# Reading a minibinder interface, one edit at a time

The target is a glyoxalase-related protein domain-containing protein from Alphaproteobacteria, possibly just one domain of it.

Target sequence: MPHTPLPALETLKDQAKRLRARLAQEDQTISHSRALELIAAQYGFRDWNTLHAKVGNRPPLNPWMLGARVSGTYLGHKFTAEVISVQAIQNRPGYYRLTMKFDEPVDVVTFESFSAFRRRINCTIDETGRSPSKTSDGRPHVELSW

Starting minibinder, 72 residues: SRKYILILIFNDDGTPSKDPENAMTFVFYLTKSNPDKVLEEWRSWLEKNYSKKATEKMLAVLEKFVELIKSQ

Computed backbone of the complex, before any changes:
Amino acid sequence: MPHTPLPALETLKDQAKRLRARLAQEDQTISHSRALELIAAQYGFRDWNTLHAKVGNRPPLNPWMLGARVSGTYLGHKFTAEVISVQAIQNRPGYYRLTMKFDEPVDVVTFESFSAFRRRINCTIDETGRSPSKTSDGRPHVELSW
Amino acid sequence: SRKYILILIFNDDGTPSKDPENAMTFVFYLTKSNPDKVLEEWRSWLEKNYSKKATEKMLAVLEKFVELIKSQ
């Protein structure tokens, strides 16, 4: 994709409407479908149908669906994992309860006197992939990478 | 001197757990000569990574074992 995220479909249609209105002010009336094709060309697509399909096929907002492979940090240590449970939280839109099974147990300390191993975690994650729970220095306990 | 390997498993709220799959497993390497150092090192780490309530619950468990080691 040569662009940053494409505008929403409604925004693209509004751009076509504004283009059409501006051209009409200069006595250069074009059809609605022609304006849509010009907008598609402006975004680097061959035609409107190709742009429309791209906008409609956007990846889901929640990339950590059940069975997804994810990576991130837990207590500051990197992990890779499989998402084995996903649950939307009643009355908390934009938050999800995840269970992740680490590919290998994660030892989250480097001291000689003790080790701390985690094999799975249950966490609440917002839409940015961060837990609302934090360490005392303000780092989220869990941060997902995508 | 005798070496002790102590395994303690805790939920995120600092309560004991019997389920290592869904909890943090701590493995401590203790001797009679180092138990207060191990306690203080763990306290420092817990304070950065757990709530104050959870930290106090977890420390209370290890403190009991340390007292047993010292009383031998």

The site centres on the target's stretch from Val108 to Arg120, with Tyr74, Leu75 and the loop around Ser136 nearby. The binder's second strand pairs with the target's backbone from Ser113 to Phe117, and its first helix lies alongside. All structures and binding effects here are inferred by computation, not observed. Each design makes one edit to the template, meaning the best design so far.

## Design 1: F26R

When introduced into this binder, F26R is predicted to impair binding severely. The binder's Phe26, on the second strand, rests against the target's Phe114 and Ala116. With arginine there, no reliable complex emerges, probably because a charged group suits this nonpolar surface poorly. The template keeps Phe26.

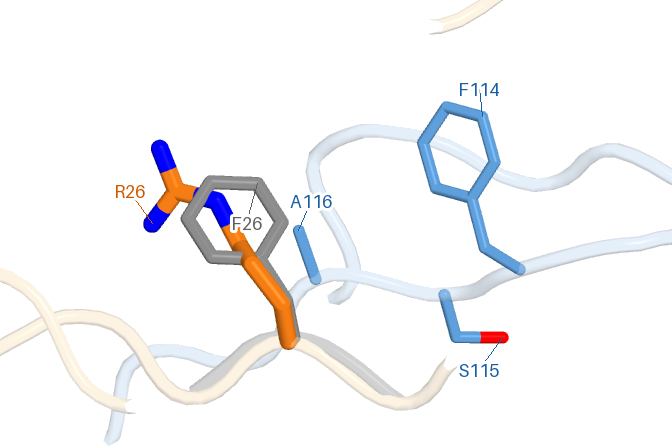
F26R beside the target's Phe114, Ser115 and Ala116, with the old side chain gray, the new one orange and target residues blue. Dashes in these pictures mark polar contacts in a single prediction; only those that persist from model to model count as bonds in the text.

## Design 2: N49H

With the template as the baseline, N49H leaves predicted affinity about level. On the binder's first helix, Asn49 only grazes the target's Leu75, Thr135 and His141, and histidine grazes Leu75 alone. Trading such faint contacts seems to matter little, and Asn49 stays.

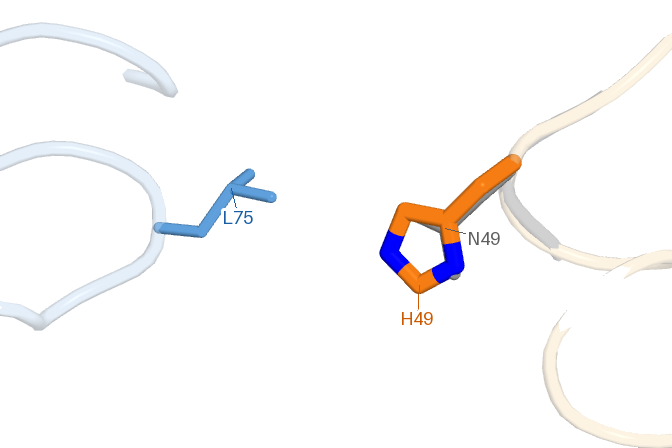
N49H near the target's Leu75, with the old binder laid onto the new pose.

## Design 3: V38Q

The computed outcome of V38Q is a large loss of binding. The binder's Val38, in the first helix, sits against the target's Ser113. The glutamine variant has no dependable placement on the target, perhaps because a longer, polar side chain fits badly where a compact one was. The edit is dropped.

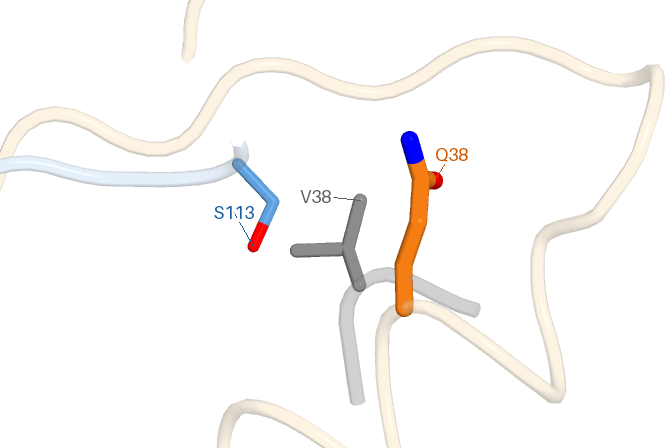
V38Q next to the target's Ser113.

## Design 4: W42Y

The binder bearing W42Y is predicted to stick to the target better than the template. At this position in the binder's first helix, both tryptophan and tyrosine lean on the target's Phe114. The contacts do not explain the gain, though the smaller ring may fit more comfortably. This design becomes the template.

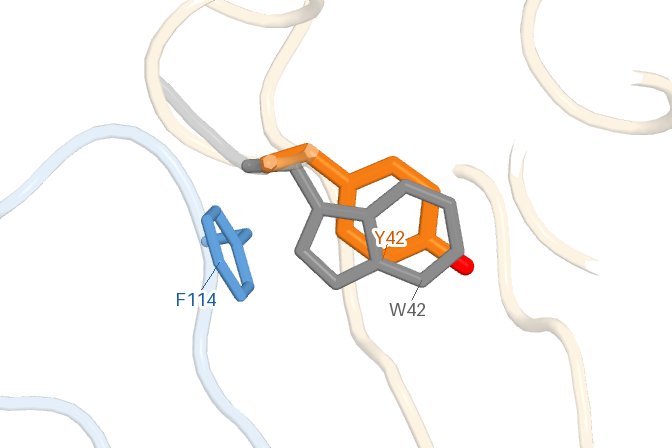
W42Y against the target's Phe114.

## Design 5: Y29K

Calculations indicate that Y29K favors complex formation. The binder's Tyr29, on the second strand, makes a backbone hydrogen bond with the target's Ser113 and touches Phe114. Lysine keeps the bond and gives up the ring contact, while the binder's Glu21 gains packing against the target's Arg120.

A positive charge may suit the target's nearby Glu112, although no salt bridge to it appears. Y29K joins W42Y in the template.

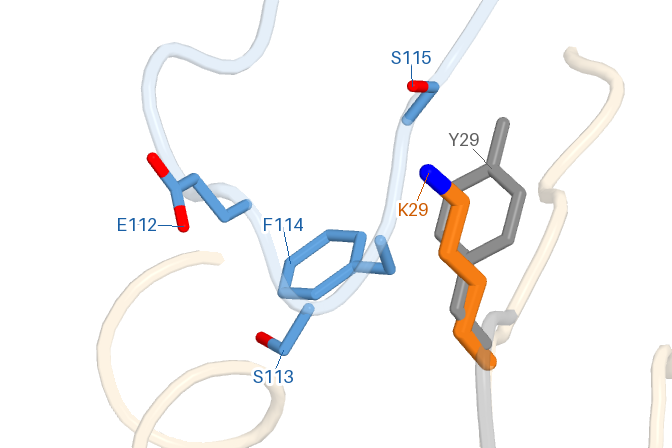
Y29K among the target's Glu112, Ser113, Phe114 and Ser115.

## Design 6: F26S

Introducing F26S sharply impairs predicted binding. Where the binder's Phe26 covers the target's Phe114 and Ala116, serine only brushes Ser115 and Ala116. The binder's Met24 also loses the target's Tyr74 and Phe117, and Glu21 loses its packing against Arg120.

Both a long charged residue and a small polar one fare badly here, suggesting a need for nonpolar bulk. Phe26 stays.

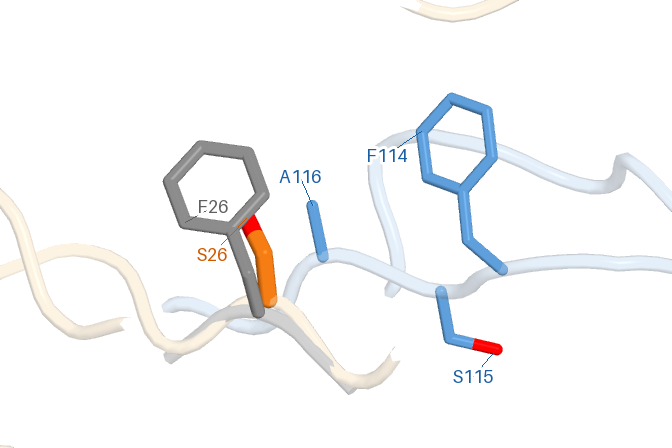
F26S beside the target's Phe114, Ser115 and Ala116.

## Design 7: F28Q

Relative to the template, F28Q greatly lowers predicted affinity. Phe28, on the binder's second strand, is another ring touching the target's Phe114. The glutamine variant cannot be docked with confidence, plausibly because a polar amide is a poor substitute in an aromatic cluster. The template is unchanged.

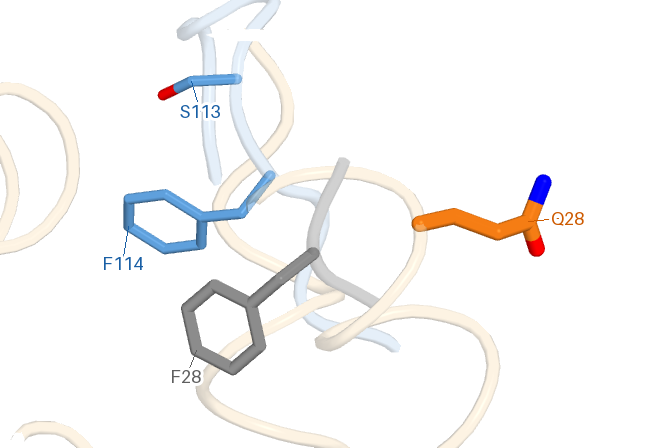
F28Q near the target's Ser113 and Phe114, with the variant laid onto the earlier design's pose.

## Design 8: D12T

The predicted outcome of D12T is a steep loss of binding. From a binder loop, Asp12 forms a salt bridge with the target's Arg118, whereas uncharged threonine makes no lasting contact. Elsewhere, the binder's Glu21 no longer packs against Arg120, Met24 leaves Tyr74, and Asn49 loses a backbone hydrogen bond to the target's His141.

These scattered losses suggest that the salt bridge helps seat the whole binder. Asp12 is retained.

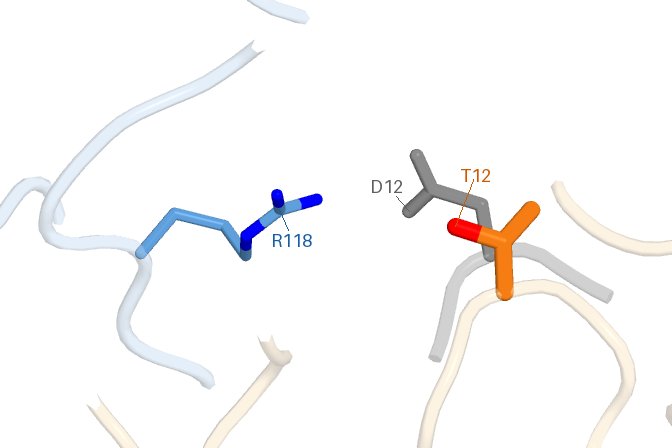
D12T opposite the target's Arg118.

## Design 9: E41M

The binder bearing E41M is expected to stick less well than the template. Glu41, in the binder's first helix, lies against the target's Phe111 and hydrogen-bonds to Ser113. Methionine touches both but lacks the bond, which is the likely cost. Glu41 stays.

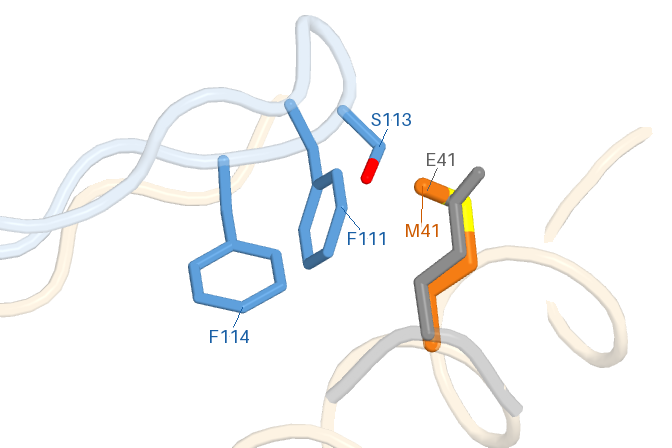
E41M beside the target's Phe111, Ser113 and Phe114.

## Design 10: K29E

By calculation, K29E strongly disfavors complex formation. The binder's Lys29 makes a backbone hydrogen bond with the target's Ser113, but glutamate scarcely reaches that residue, and the binder's Val38 loses it too.

Tyrosine and lysine both support the bond, so the negative charge is the likely problem. Repulsion from the target's Glu112 could loosen this end of the paired strands. Lys29 remains.

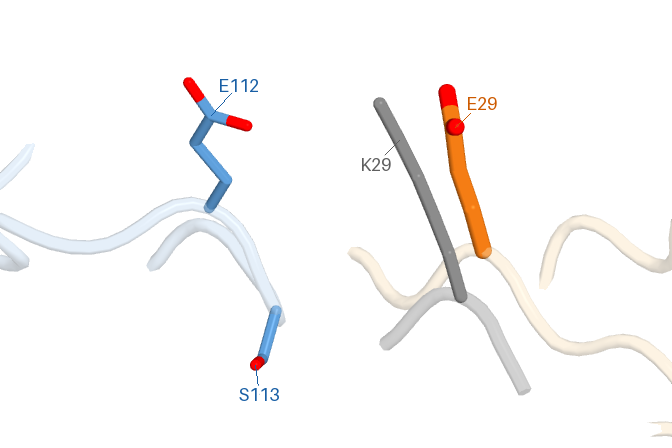
K29E near the target's Glu112 and Ser113.

## Design 11: E41K

In this binder, E41K is predicted to impair binding heavily. Lysine touches the target's Phe111 and Ser113 without making glutamate's hydrogen bond. The binder also loses the Lys29 backbone bond and Val38 contact with Ser113, and the Asn49 bond to the target's His141.

Like methionine, lysine cannot replace the carboxylate as an acceptor, and reversing the charge may explain the heavier penalty. The edit is discarded.

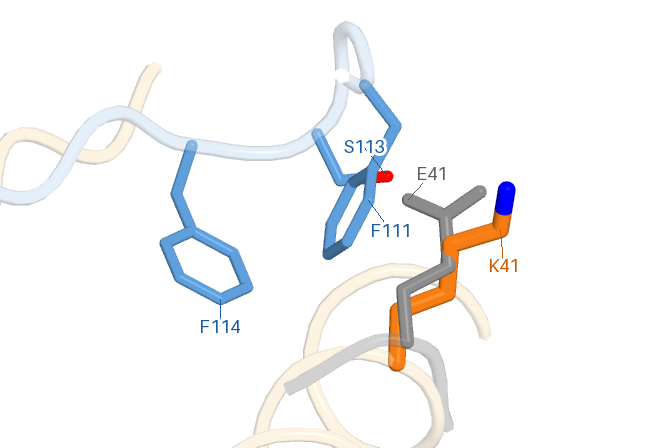
E41K beside the target's Phe111, Ser113 and Phe114.

## Design 12: W45L

Against the template, W45L raises predicted affinity. Trp45, in the binder's first helix, touches the target's Leu75, Val108, Val109, Phe111 and Phe114 and hydrogen-bonds to the Val108 backbone. Leucine keeps only Val109 and Phe114. Meanwhile, the binder's Thr25 takes over from Val27 against the target's Phe117, and Val38 loses Ser113.

The contacts alone do not account for the gain. Perhaps a smaller hydrophobic side chain lets the helix settle more easily. W45L is carried into the template.

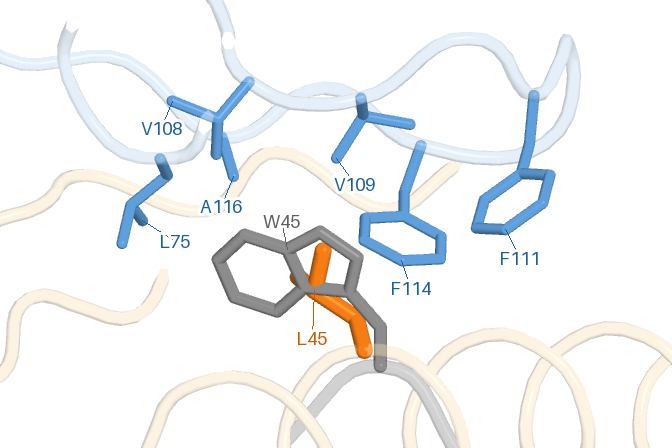
W45L among the target's Leu75, Val108, Val109, Phe111, Phe114 and Ala116.

## Design 13: E47K

The computed outcome of E47K is no real change in binding. At this position in the binder's first helix, glutamate and lysine each just skim the target's Ser136. Charge apparently matters little this far out, and the template keeps Glu47.

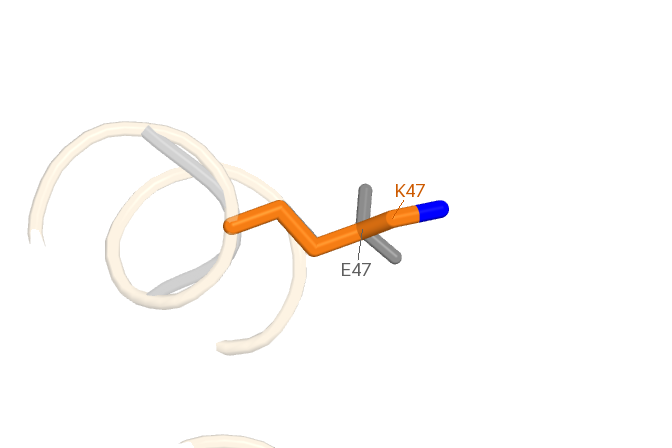
E47K, with no target residue close enough to be drawn.

## Design 14: Y42K

The binder bearing Y42K is predicted to stick far worse than the template. The binder's Tyr42 rests on the target's Phe114, and with lysine no credible complex is found. Both tryptophan and tyrosine maintain this contact, so the position probably needs a ring, or at least an uncharged surface. Tyr42 stays.

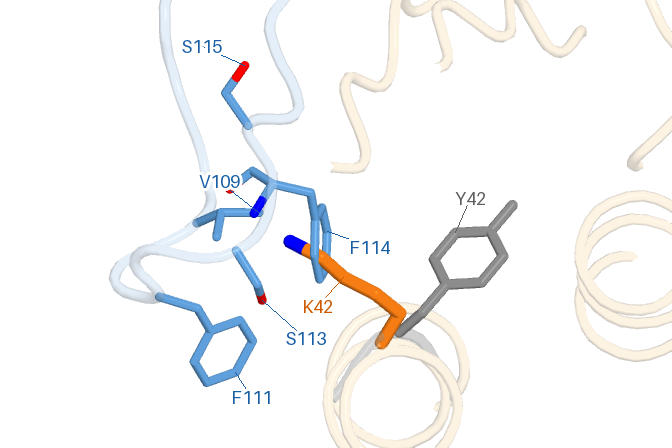
Y42K near the target's Val109, Phe111, Ser113, Phe114 and Ser115, with the variant laid onto the earlier design's pose.

## Design 15: V61P

Calculations indicate that V61P is roughly neutral toward complex formation. Neither residue makes a persistent target contact from this position in the binder's second helix, although Leu45 loses the target's Val109. Proline generally disrupts helices, so the result should not be read as assurance about folding. Val61 is kept.

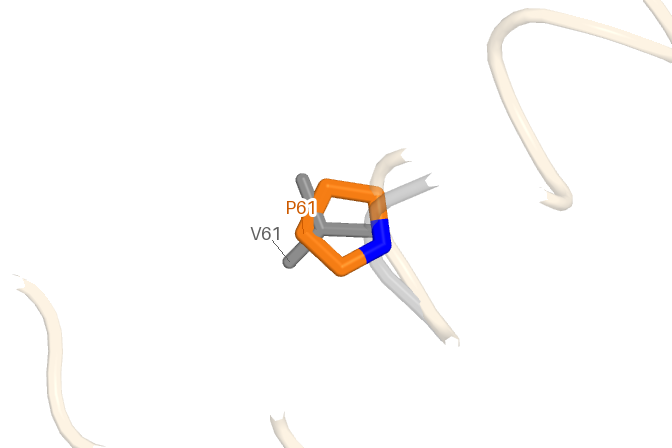
V61P, with no target residue near enough to be shown.

## Design 16: E41K

Introduced into the template that now carries Leu45, E41K again severely impairs predicted binding. Lysine lies against the target's Phe111 and Phe114, and the hydrogen bond to Ser113 is gone. The binder's Phe26 loses Phe114, and Asn49 loses its bond to the target's His141.

The missing Ser113 bond is common to every replacement tried here, supporting its importance. Glu41 remains.

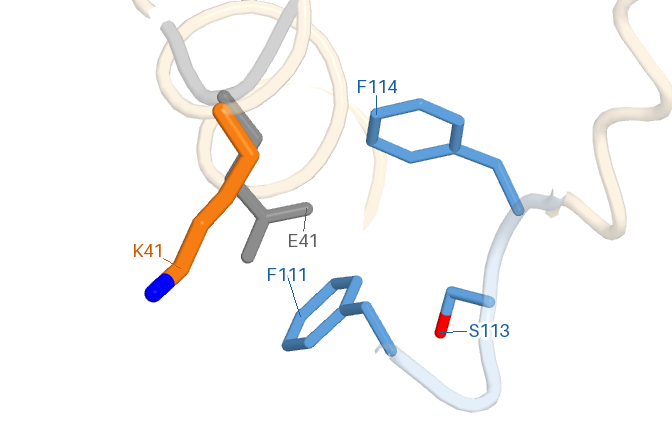
E41K in the Leu45 template, beside the target's Phe111, Ser113 and Phe114.

## Design 17: V27Y

With the template as the baseline, V27Y keeps predicted affinity about the same. On the binder's second strand, valine and tyrosine both make the backbone hydrogen bond with the target's Ser115, and the binder's Glu21 gains a backbone bond with Arg120. Position 27 seems to contribute mainly through its main chain. Val27 stays.

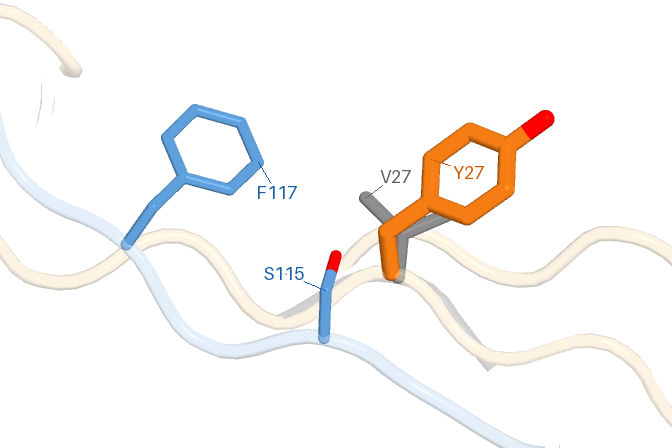
V27Y beside the target's Ser115 and Phe117.

## The final design

The best overall is Design 12, combining W42Y, Y29K and W45L. It is predicted to bind far better than the starting design, and its interface is modelled with confidence.

Final sequence: SRKYILILIFNDDGTPSKDPENAMTFVFKLTKSNPDKVLEEYRSLLEKNYSKKATEKMLAVLEKFVELIKSQ

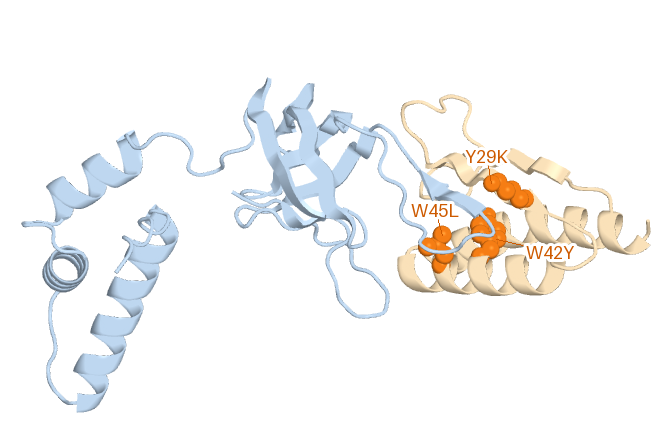
The whole final complex, with the target pale blue, the binder pale orange and the side chains that differ from the start as orange spheres.

## What this target wants from a binder

The predictions favor a strand that pairs with the target's backbone, with binder positions 25, 27 and 29 bonding to Phe117, Ser115 and Ser113. Around the target's Phe114, they favor a hydrophobic cluster of the binder's Phe26, Phe28, Tyr42 and Leu45. Bigger is not always better there, since tyrosine at 42 and leucine at 45 each outdo tryptophan.

They also favor specific polar partners: the binder's Asp12 for the target's Arg118, Glu41 for Ser113, and lysine at 29, near Glu112. The binder's Met24 against the target's Tyr74 and Phe117, and Glu21 against Arg120, contribute contacts but are untested by edits.

The changes to avoid, by these predictions, are polar or charged replacements for the rings at 26, 28 and 42, glutamine in place of the compact Val38, a negative charge at 29, and loss of the carboxylate at 12 or 41. Binder positions 27, 47, 49 and 61 tolerate the one substitution tried at each, with no clear predicted gain.